The target is the antitoxin Xre/MbcA/ParS-like toxin-binding domain-containing protein from Nocardiaceae.

Target sequence: MATSRQPDLDIAKRLILDSLVVVDSTEVARILAPTAAASTLSVAQKRRLAGELIGLPVGARPNYLYPLFQFDTGPHKIHDVVRHANRRLFVNEDPYGAASWWLTPTDMLDGNSPLEDLEAGQLTEIAVDNVIDHARQGM

Starting minibinder sequence: MKFTLETPEGSVHYEVEKDENNVDANGNSLYYLYVIFVNKDGEVVGEFAELIYAASFDEALAEAKKIIAEALQ

A model of the two together, with the target as the first chain:
């Protein structure tokens, strides 16, 4: 059995994907541009390339899967604090690293992950900045 | 502008959009190409984006079509 031969990076990506509810670009367009006149398949690509939205590439000729937590579906937008954090994390250049940041508990948030605080309605842009700045100082 | 190309496997949806704020010294502008591949069942099966530098929209569109044609091979 060769289970330990798998590259550590590929295992980490699968764990991240399995930890998140994800949607494809069609559903992102439905969330962000719900009218037929405004709904286009490129909406997700545009926000991903702008650094506002994490899109996780899958496969060698990638499709992209988008973590659902990023969307504030009531007002049809990306959460403001998510846009802020994602821009700071350079999510287009390292989407899996950015997703990992969202999932990782930190002492700066009393042991919660940024995602846990976001879902509790408690994550602020200042808290995001503090977590990111602290990690950079330790590195 | 948005375009659709029908194929035996489904359809290709693409958009060419000019960056109004990026013109080089030679008059070339930056254009964004956004491409989505959809199968016959209506499922997204791939997507990519490219940067195109061109002197006009028509030139950018011609380059976009070349890129898409190569991707379909």
């Amino acid at each position: 059995m060769a289970t330990s031969r798998q590259p550590d990076l590929d295992i980490a990506k699968r764990l991240i994907l399995d930890s998140l509810v994800v949607v494809d670009s069609t559903e992102v367009a439905r969330i962000l541009a719900p009218t037929a006149a405004a709904s286009t398949l490129s909406v997700a690509q545009k926000r991903r390339l702008a650094g506002e939205l994490i899109g996780l590439p899958v496969g060698a000729r990638p499709n992209y899967l988008y973590p659902l937590f990023q969307f504030d579906t009531g007002p049809h937008k990306i959460h403001d604090v998510v846009r802020h954090a994602n821009r700071r994390l350079f999510v287009n250049e390292d989407p899996y690293g950015a997703a990992s940041w969202w999932l990782t508990p930190t002492d700066m948030l009393d042991g919660n992950s940024p995602l846990e605080d976001l879902e509790a309605g408690q994550l602020t842009e200042i808290a995001v900045d503090n977590v990111i700045d602290h990690a950079r100082q330790g590195m | 502008m948005k375009f659709t190309l029908e194929t035996p496997e489904g359809s290709v949806h693409y958009e060419v959009e000019k960056d109004e704020n990026n013109v080089d010294a030679n008059g070339n502008s930056l254009y964004y190409l956004y491409v989505i591949f959809v199968n016959k069942d209506g499922e997204v099966v791939g997507e990519f984006a490219e940067l195109i530098y061109a002197a006009s929209f028509d030139e950018a569109l011609a380059e976009a079509k070349k890129i898409i044609a190569e991707a379909l091979q």

However plausible they seem, the structures and binding effects described here are computed predictions, not measurements.

The first trial makes the change K2E in the binder's first strand, where lysine rests against target T40. Would this variant bind less well than the starting design? No, it is predicted to bind better, and it becomes the baseline. The glutamate lies against target A38 and S39 and hydrogen bonds to the S39 backbone, while binder G46 gains a backbone hydrogen bond to target N63. The loop around S39 probably suits a hydrogen bond acceptor better than a positive charge.

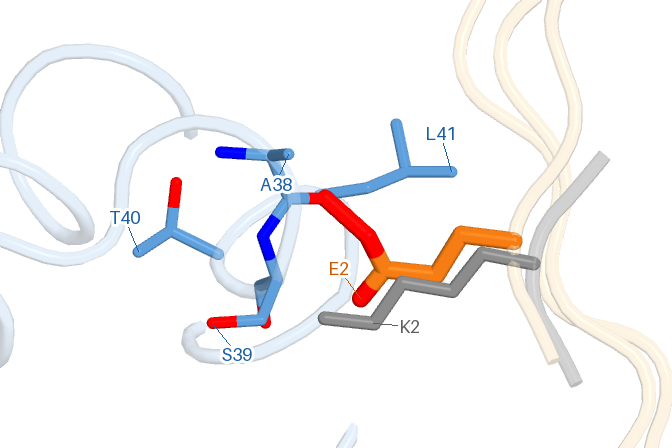
K2E beside target A38, S39, T40 and L41, with the old side chain gray, the new one orange and target residues blue. Each close-up shows one of several predicted models, with close polar atoms joined by dashes; the description keeps to bonds found in a majority of the models.

Binder H13 leans on target L41, and binder A49 grazes target Q45 and L49. Would H13N with A49L be a step backward? Yes, predicted binding worsens, and the baseline stays. The new leucine reaches target L49, but the asparagine nearly loses L41. Losing the ring's contact may outweigh the gain, though neither change is tested alone.

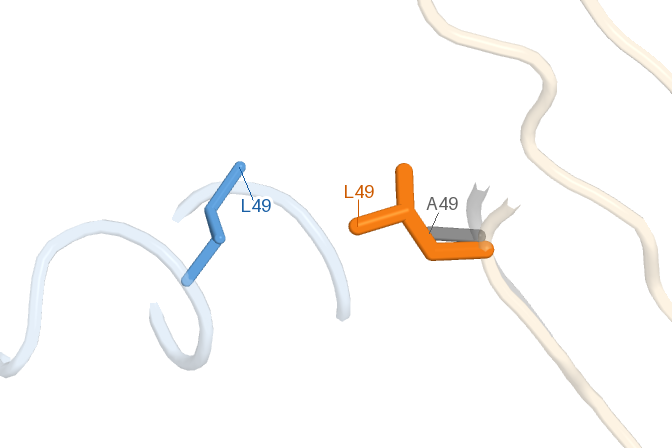
Binder change A49L beside target L49.

Binder E2 holds the target's S39 loop, E15 bonds to target S42 and K46, and A49 skims the target helix. Can you tell whether E2R, E15F and A49G together improve affinity? They do not: predicted affinity drops sharply, and all three are set aside. No reliable binding arrangement emerges. Removing two acidic side chains plausibly costs their polar bonds, and glycine may also loosen its strand.

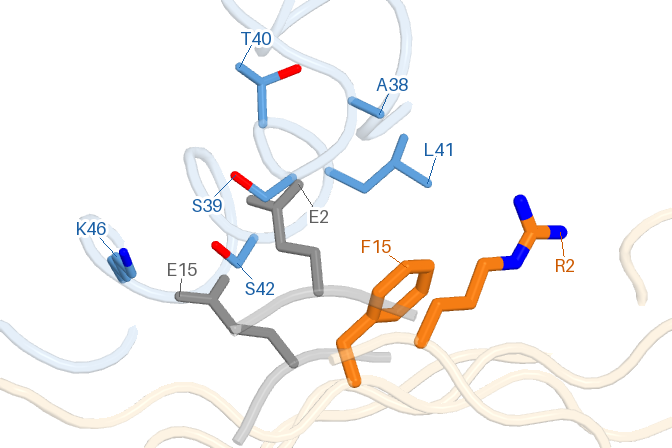
E15F and E2R with target A38, S39, T40, L41, S42 and K46.

Binder E17 forms a salt bridge with target K46, while N21, in a binder loop, has no lasting contact. Is E17M with N21D predicted to strengthen or weaken binding? To weaken it greatly, so the baseline holds. The binder can no longer be placed with confidence. Methionine cannot form the salt bridge, which makes it the likelier cause, although N21D may contribute.

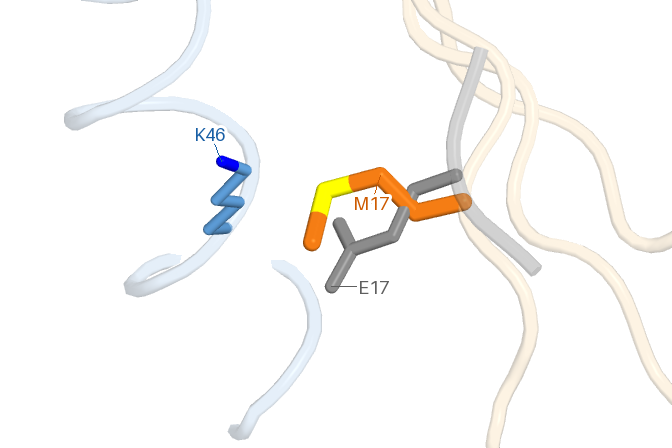
E17M near target K46.

Now take E17R alone, replacing that same partner of target K46. Does it tend to improve or spoil binding? It spoils predicted binding badly and is dropped. The complex has no dependable structure, but the chemistry suggests a reason: arginine would put a positive charge beside the lysine, turning attraction into repulsion.

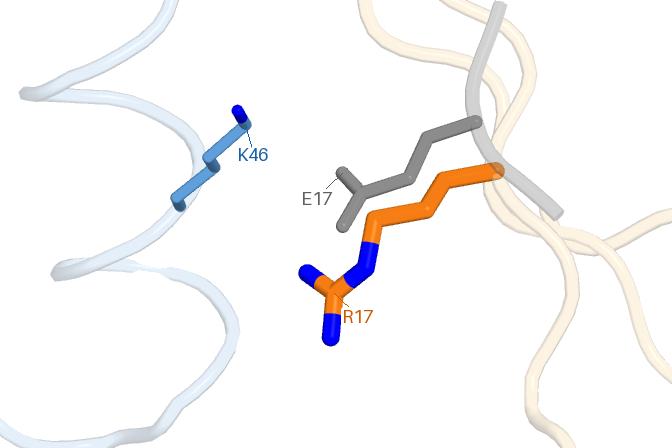
E17R near target K46.

The next trial combines H13Y, Y14E and I36A. Binder H13 and I36 both touch target L41, I36 also meets target Q45, and Y14 only brushes L41. Would this variant bind less well than the baseline? Yes, far less well in the prediction, and it is not kept. The new tyrosine contacts target S39 and L41, but E14 has no steady partner and A36 hardly reaches L41. Binder V35 also loses its backbone hydrogen bond to Q45. Shrinking isoleucine may hollow out the interface, though the three changes cannot be separated.

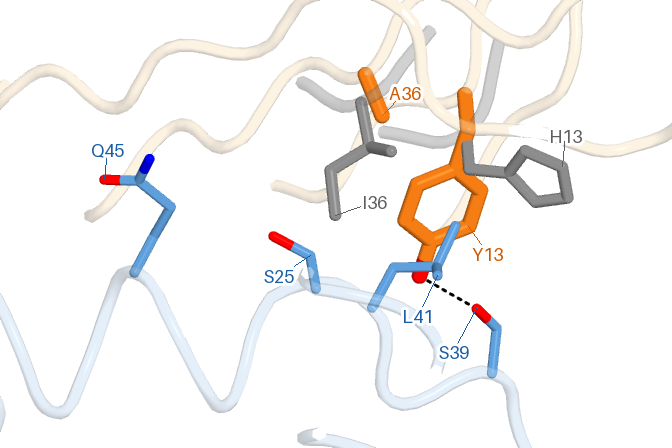
H13Y and I36A with target S25, S39, L41 and Q45.

Binder E15, in the second strand, hydrogen bonds to target S42 and pairs with the charge of K46. Would E15G be a step backward? Yes, modelled binding worsens, so glutamate stays. Glycine makes neither bond and only grazes target L41. Binder H13 loses its L41 contact, and binder E2 and G46 lose hydrogen bonds, suggesting that E15 helps seat the surrounding sheet.

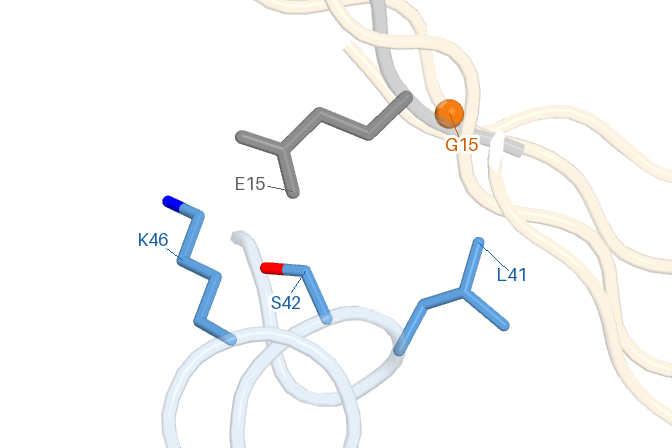
E15G with target L41, S42 and K46.

In the fourth strand, binder E47 hydrogen bonds to target S25 and Y66, forms a salt bridge with R48, lies against Q45 and Y64, and pairs backbone to backbone with P62. Would you say E47G improves affinity? No, computed affinity falls steeply, and the change is rejected. No convincing complex forms, probably because glycine has no side chain to engage this polar cluster and makes the strand more flexible.

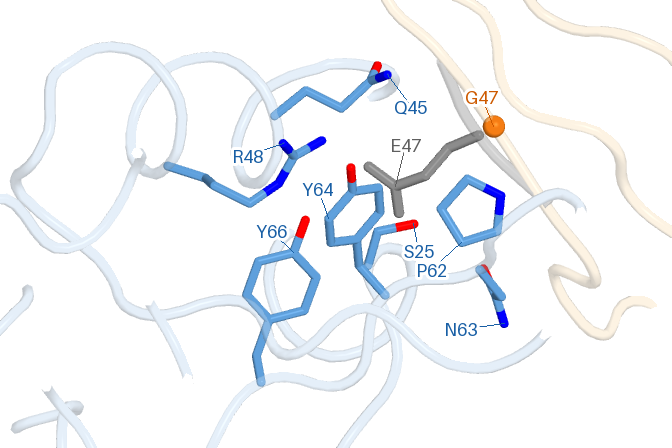
E47G overlaid on the baseline's pose, with target S25, Q45, R48, P62, N63, Y64 and Y66.

Binder Y34 lies along the target helix at S42, Q45, K46 and L49. Binder I36 covers target L41 and Q45, and E47 fills the polar cluster. Are Y34N, I36A and E47G together predicted to strengthen or weaken binding? To weaken it severely, leaving the baseline in place. The binder's position is again uncertain. Since E47G does this alone, we learn little about the other two changes.

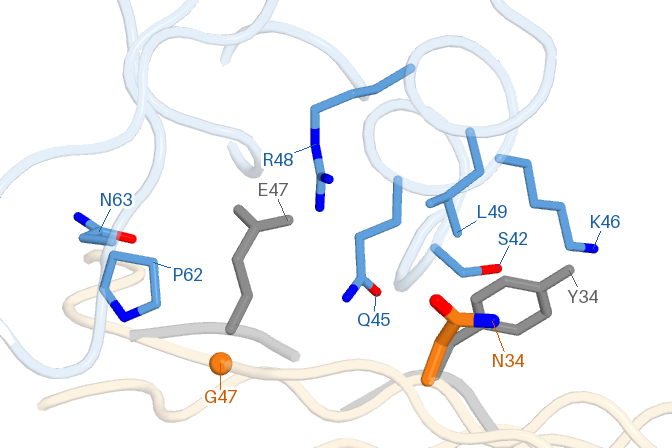
E47G and Y34N overlaid on the baseline's pose, with target S42, Q45, K46, R48, L49, P62 and N63.

Consider E17Y with V45T, replacing a salt bridge partner of target K46 and a valine at the fringe of target R61 and N63. Does the pair tend to improve or spoil binding? It is predicted to spoil it and is discarded. Tyrosine finds no steady contact, and threonine stays as peripheral as valine. The lost salt bridge is the likely cost, consistent with the other replacements of E17, though here the binder still docks.

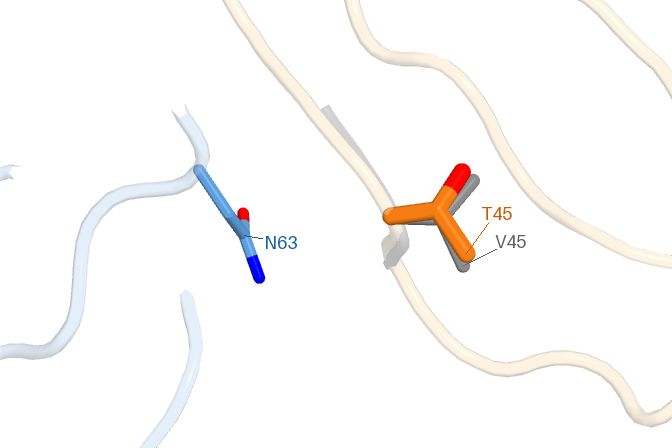
V45T beside target N63.

Binder F37 has no stable target contact, while V44, in a loop, touches target D24 and makes a backbone hydrogen bond to N63. Would a variant with F37I and V44I bind less well than the baseline? No, it is expected to bind better, and it becomes the new baseline. I37 meets target R61, and I44 keeps the valine's contacts while also settling against N63. Binder A71 and E15 gain hydrogen bonds to target R61 and S39 respectively, though some contacts go, including binder H13's with L41. A closer fit to the target's R61 to N63 stretch may explain the gain, which belongs to the pair.

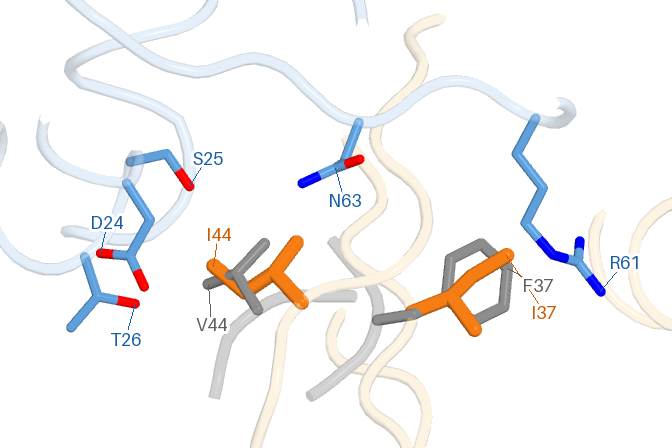
V44I and F37I with target D24, S25, T26, R61 and N63.

A71, in the binder's helix, now bonds to target R61 through its backbone. Would A71G be a step backward? Yes, predicted binding worsens, and alanine is retained. Glycine makes the same bond, so the contacts do not explain the result. Its greater flexibility may destabilize the end of the helix.

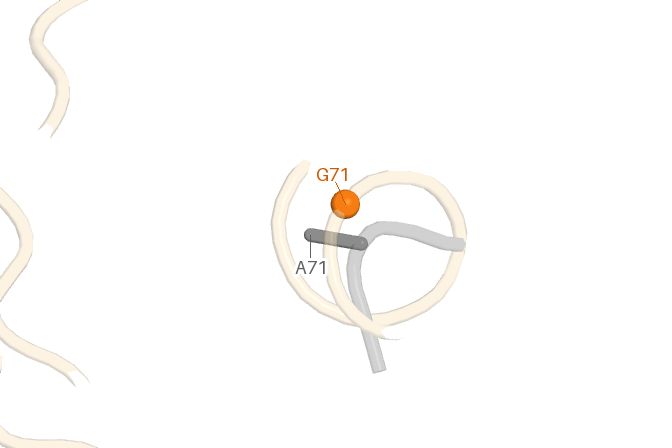
A71G, with no target residue close enough to be drawn.

In this baseline, binder E2 nestles against target S39 and L41, hydrogen bonding to S39 and the backbone of T40 and L41. Do you think E2K improves affinity? No, predicted affinity drops a long way, and the baseline stands. Lysine scarcely reaches target A38 and T40, and binder A71 loses its bond to R61. Lysine cannot accept hydrogen bonds from backbone amides, a likely reason that agrees with the first trial.

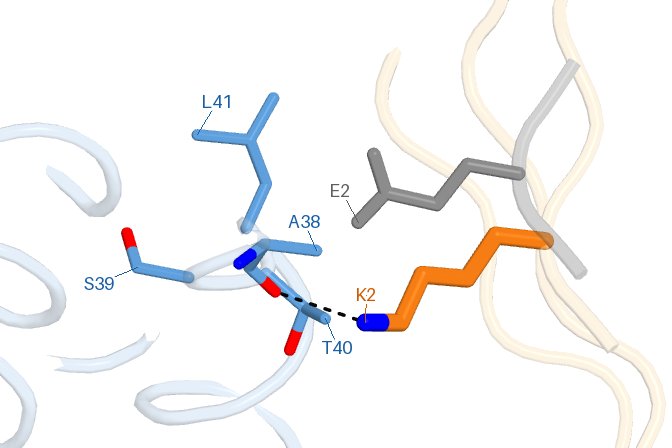
E2K with target A38, S39, T40 and L41.

Binder E15 currently hydrogen bonds to target S39 and S42 and touches L41. Is E15K predicted to strengthen or weaken binding? To weaken it, so E15 remains. Lysine still touches L41 and bonds to S42, but its charge sits near target K46, and the two probably repel.

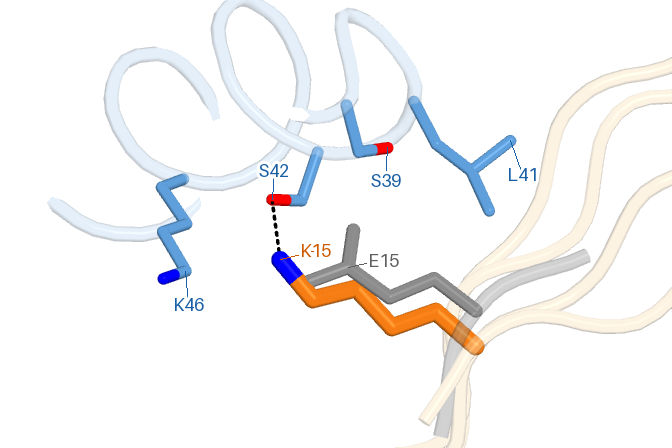
E15K with target S39, L41, S42 and K46.

E47W replaces the binder glutamate that bonds to target S25, R48 and Y66. Does it tend to improve or spoil binding? It spoils computed binding severely and goes no further. No trustworthy placement is found. With both glycine and tryptophan faring badly, the site seems to need glutamate's polar chemistry, which bulk does not replace.

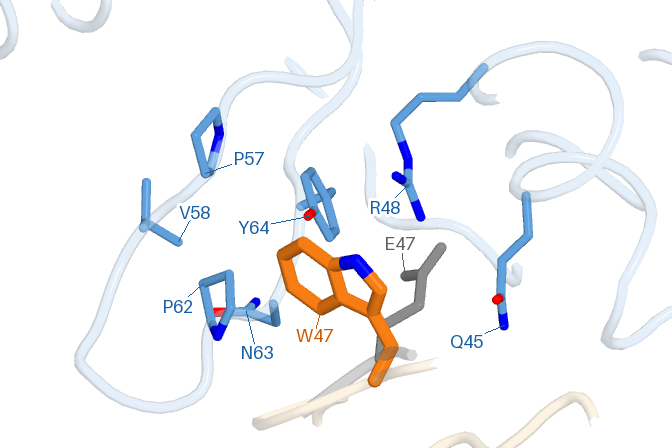
E47W overlaid on the baseline's pose, with target Q45, R48, P57, V58, P62, N63 and Y64.

Binder E2 grips the target's S39 loop, V35 bonds through its backbone to target Q45, and I36 rests on target L41. Would a variant with E2S, V35M and I36V bind less well than the baseline? Yes, much less well by prediction, and it is not adopted. M35 and V36 preserve their predecessors' contacts, but serine touches S39 without the glutamate's hydrogen bonds, and binder E15 shifts from S39 toward K46. Serine may be too short for this loop, although the other changes could share the blame.

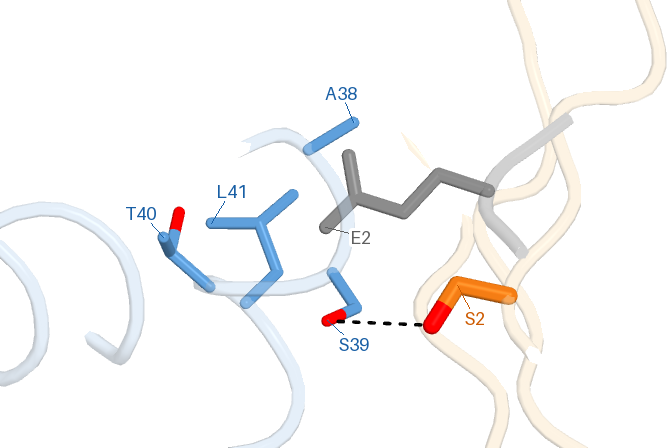
E2S with target A38, S39, T40 and L41.

Take E2Q, V45S and G46Y. Binder E2 bonds to target S39, T40 and L41, while binder V45 and G46 only skirt target R61, P62 and N63. Would these changes be a step backward? No, they are a predicted step forward, and all are kept. Glutamine hydrogen bonds to T40, serine remains marginal, and tyrosine lies against R61 and P62. Binder H13 regains target L41, I36 regains Q45, and E15 trades S39 and L41 for its K46 salt bridge. An aromatic ring against arginine and proline is an appealing explanation, but no trial isolates it.

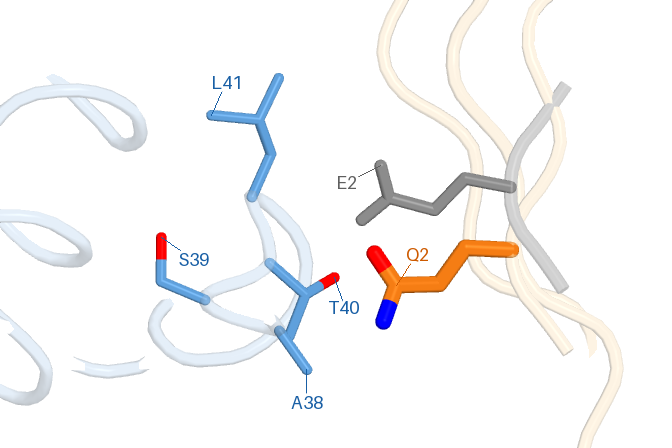
E2Q with target A38, S39, T40 and L41.

This last variant is the best overall and is predicted to bind far better than the start, from which it differs by K2Q, F37I, V44I, V45S and G46Y.

Final sequence: MQFTLETPEGSVHYEVEKDENNVDANGNSLYYLYVIIVNKDGEISYEFAELIYAASFDEALAEAKKIIAEALQ

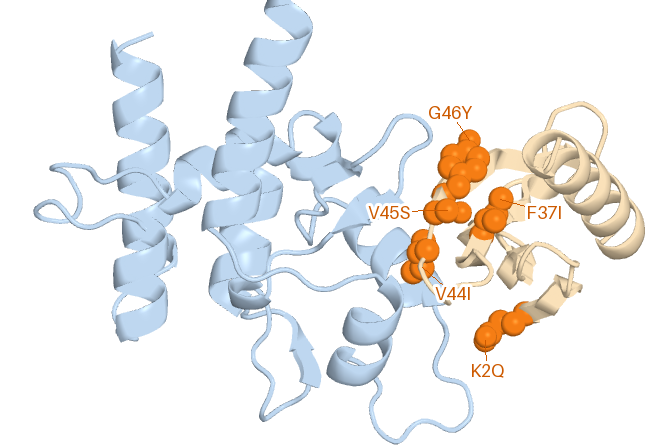
The final complex, with the target pale blue, the binder pale orange and side chains that differ from the start as orange spheres.

So what does this target want from a binder? The predictions favor glutamate at binder position 47, in the polar site around target S25 and Y64, and at positions 15 and 17, facing target K46. At position 2 they favor a long hydrogen bond acceptor, glutamate or glutamine, for the target's S39 and T40.

Around these polar anchors, the favored design keeps binder H13, Y34 and I36 against the target helix, and adds I44 beside target D24 and Y46 over target R61 and P62, with I37 and S45 accompanying them. These preferences are less certain because they come from combined changes. The predictions argue against positive charge at binder positions 2, 15 and 17, glycine at 15, 47 and 71, tryptophan at 47 and, more tentatively, smaller side chains at 13 and 36.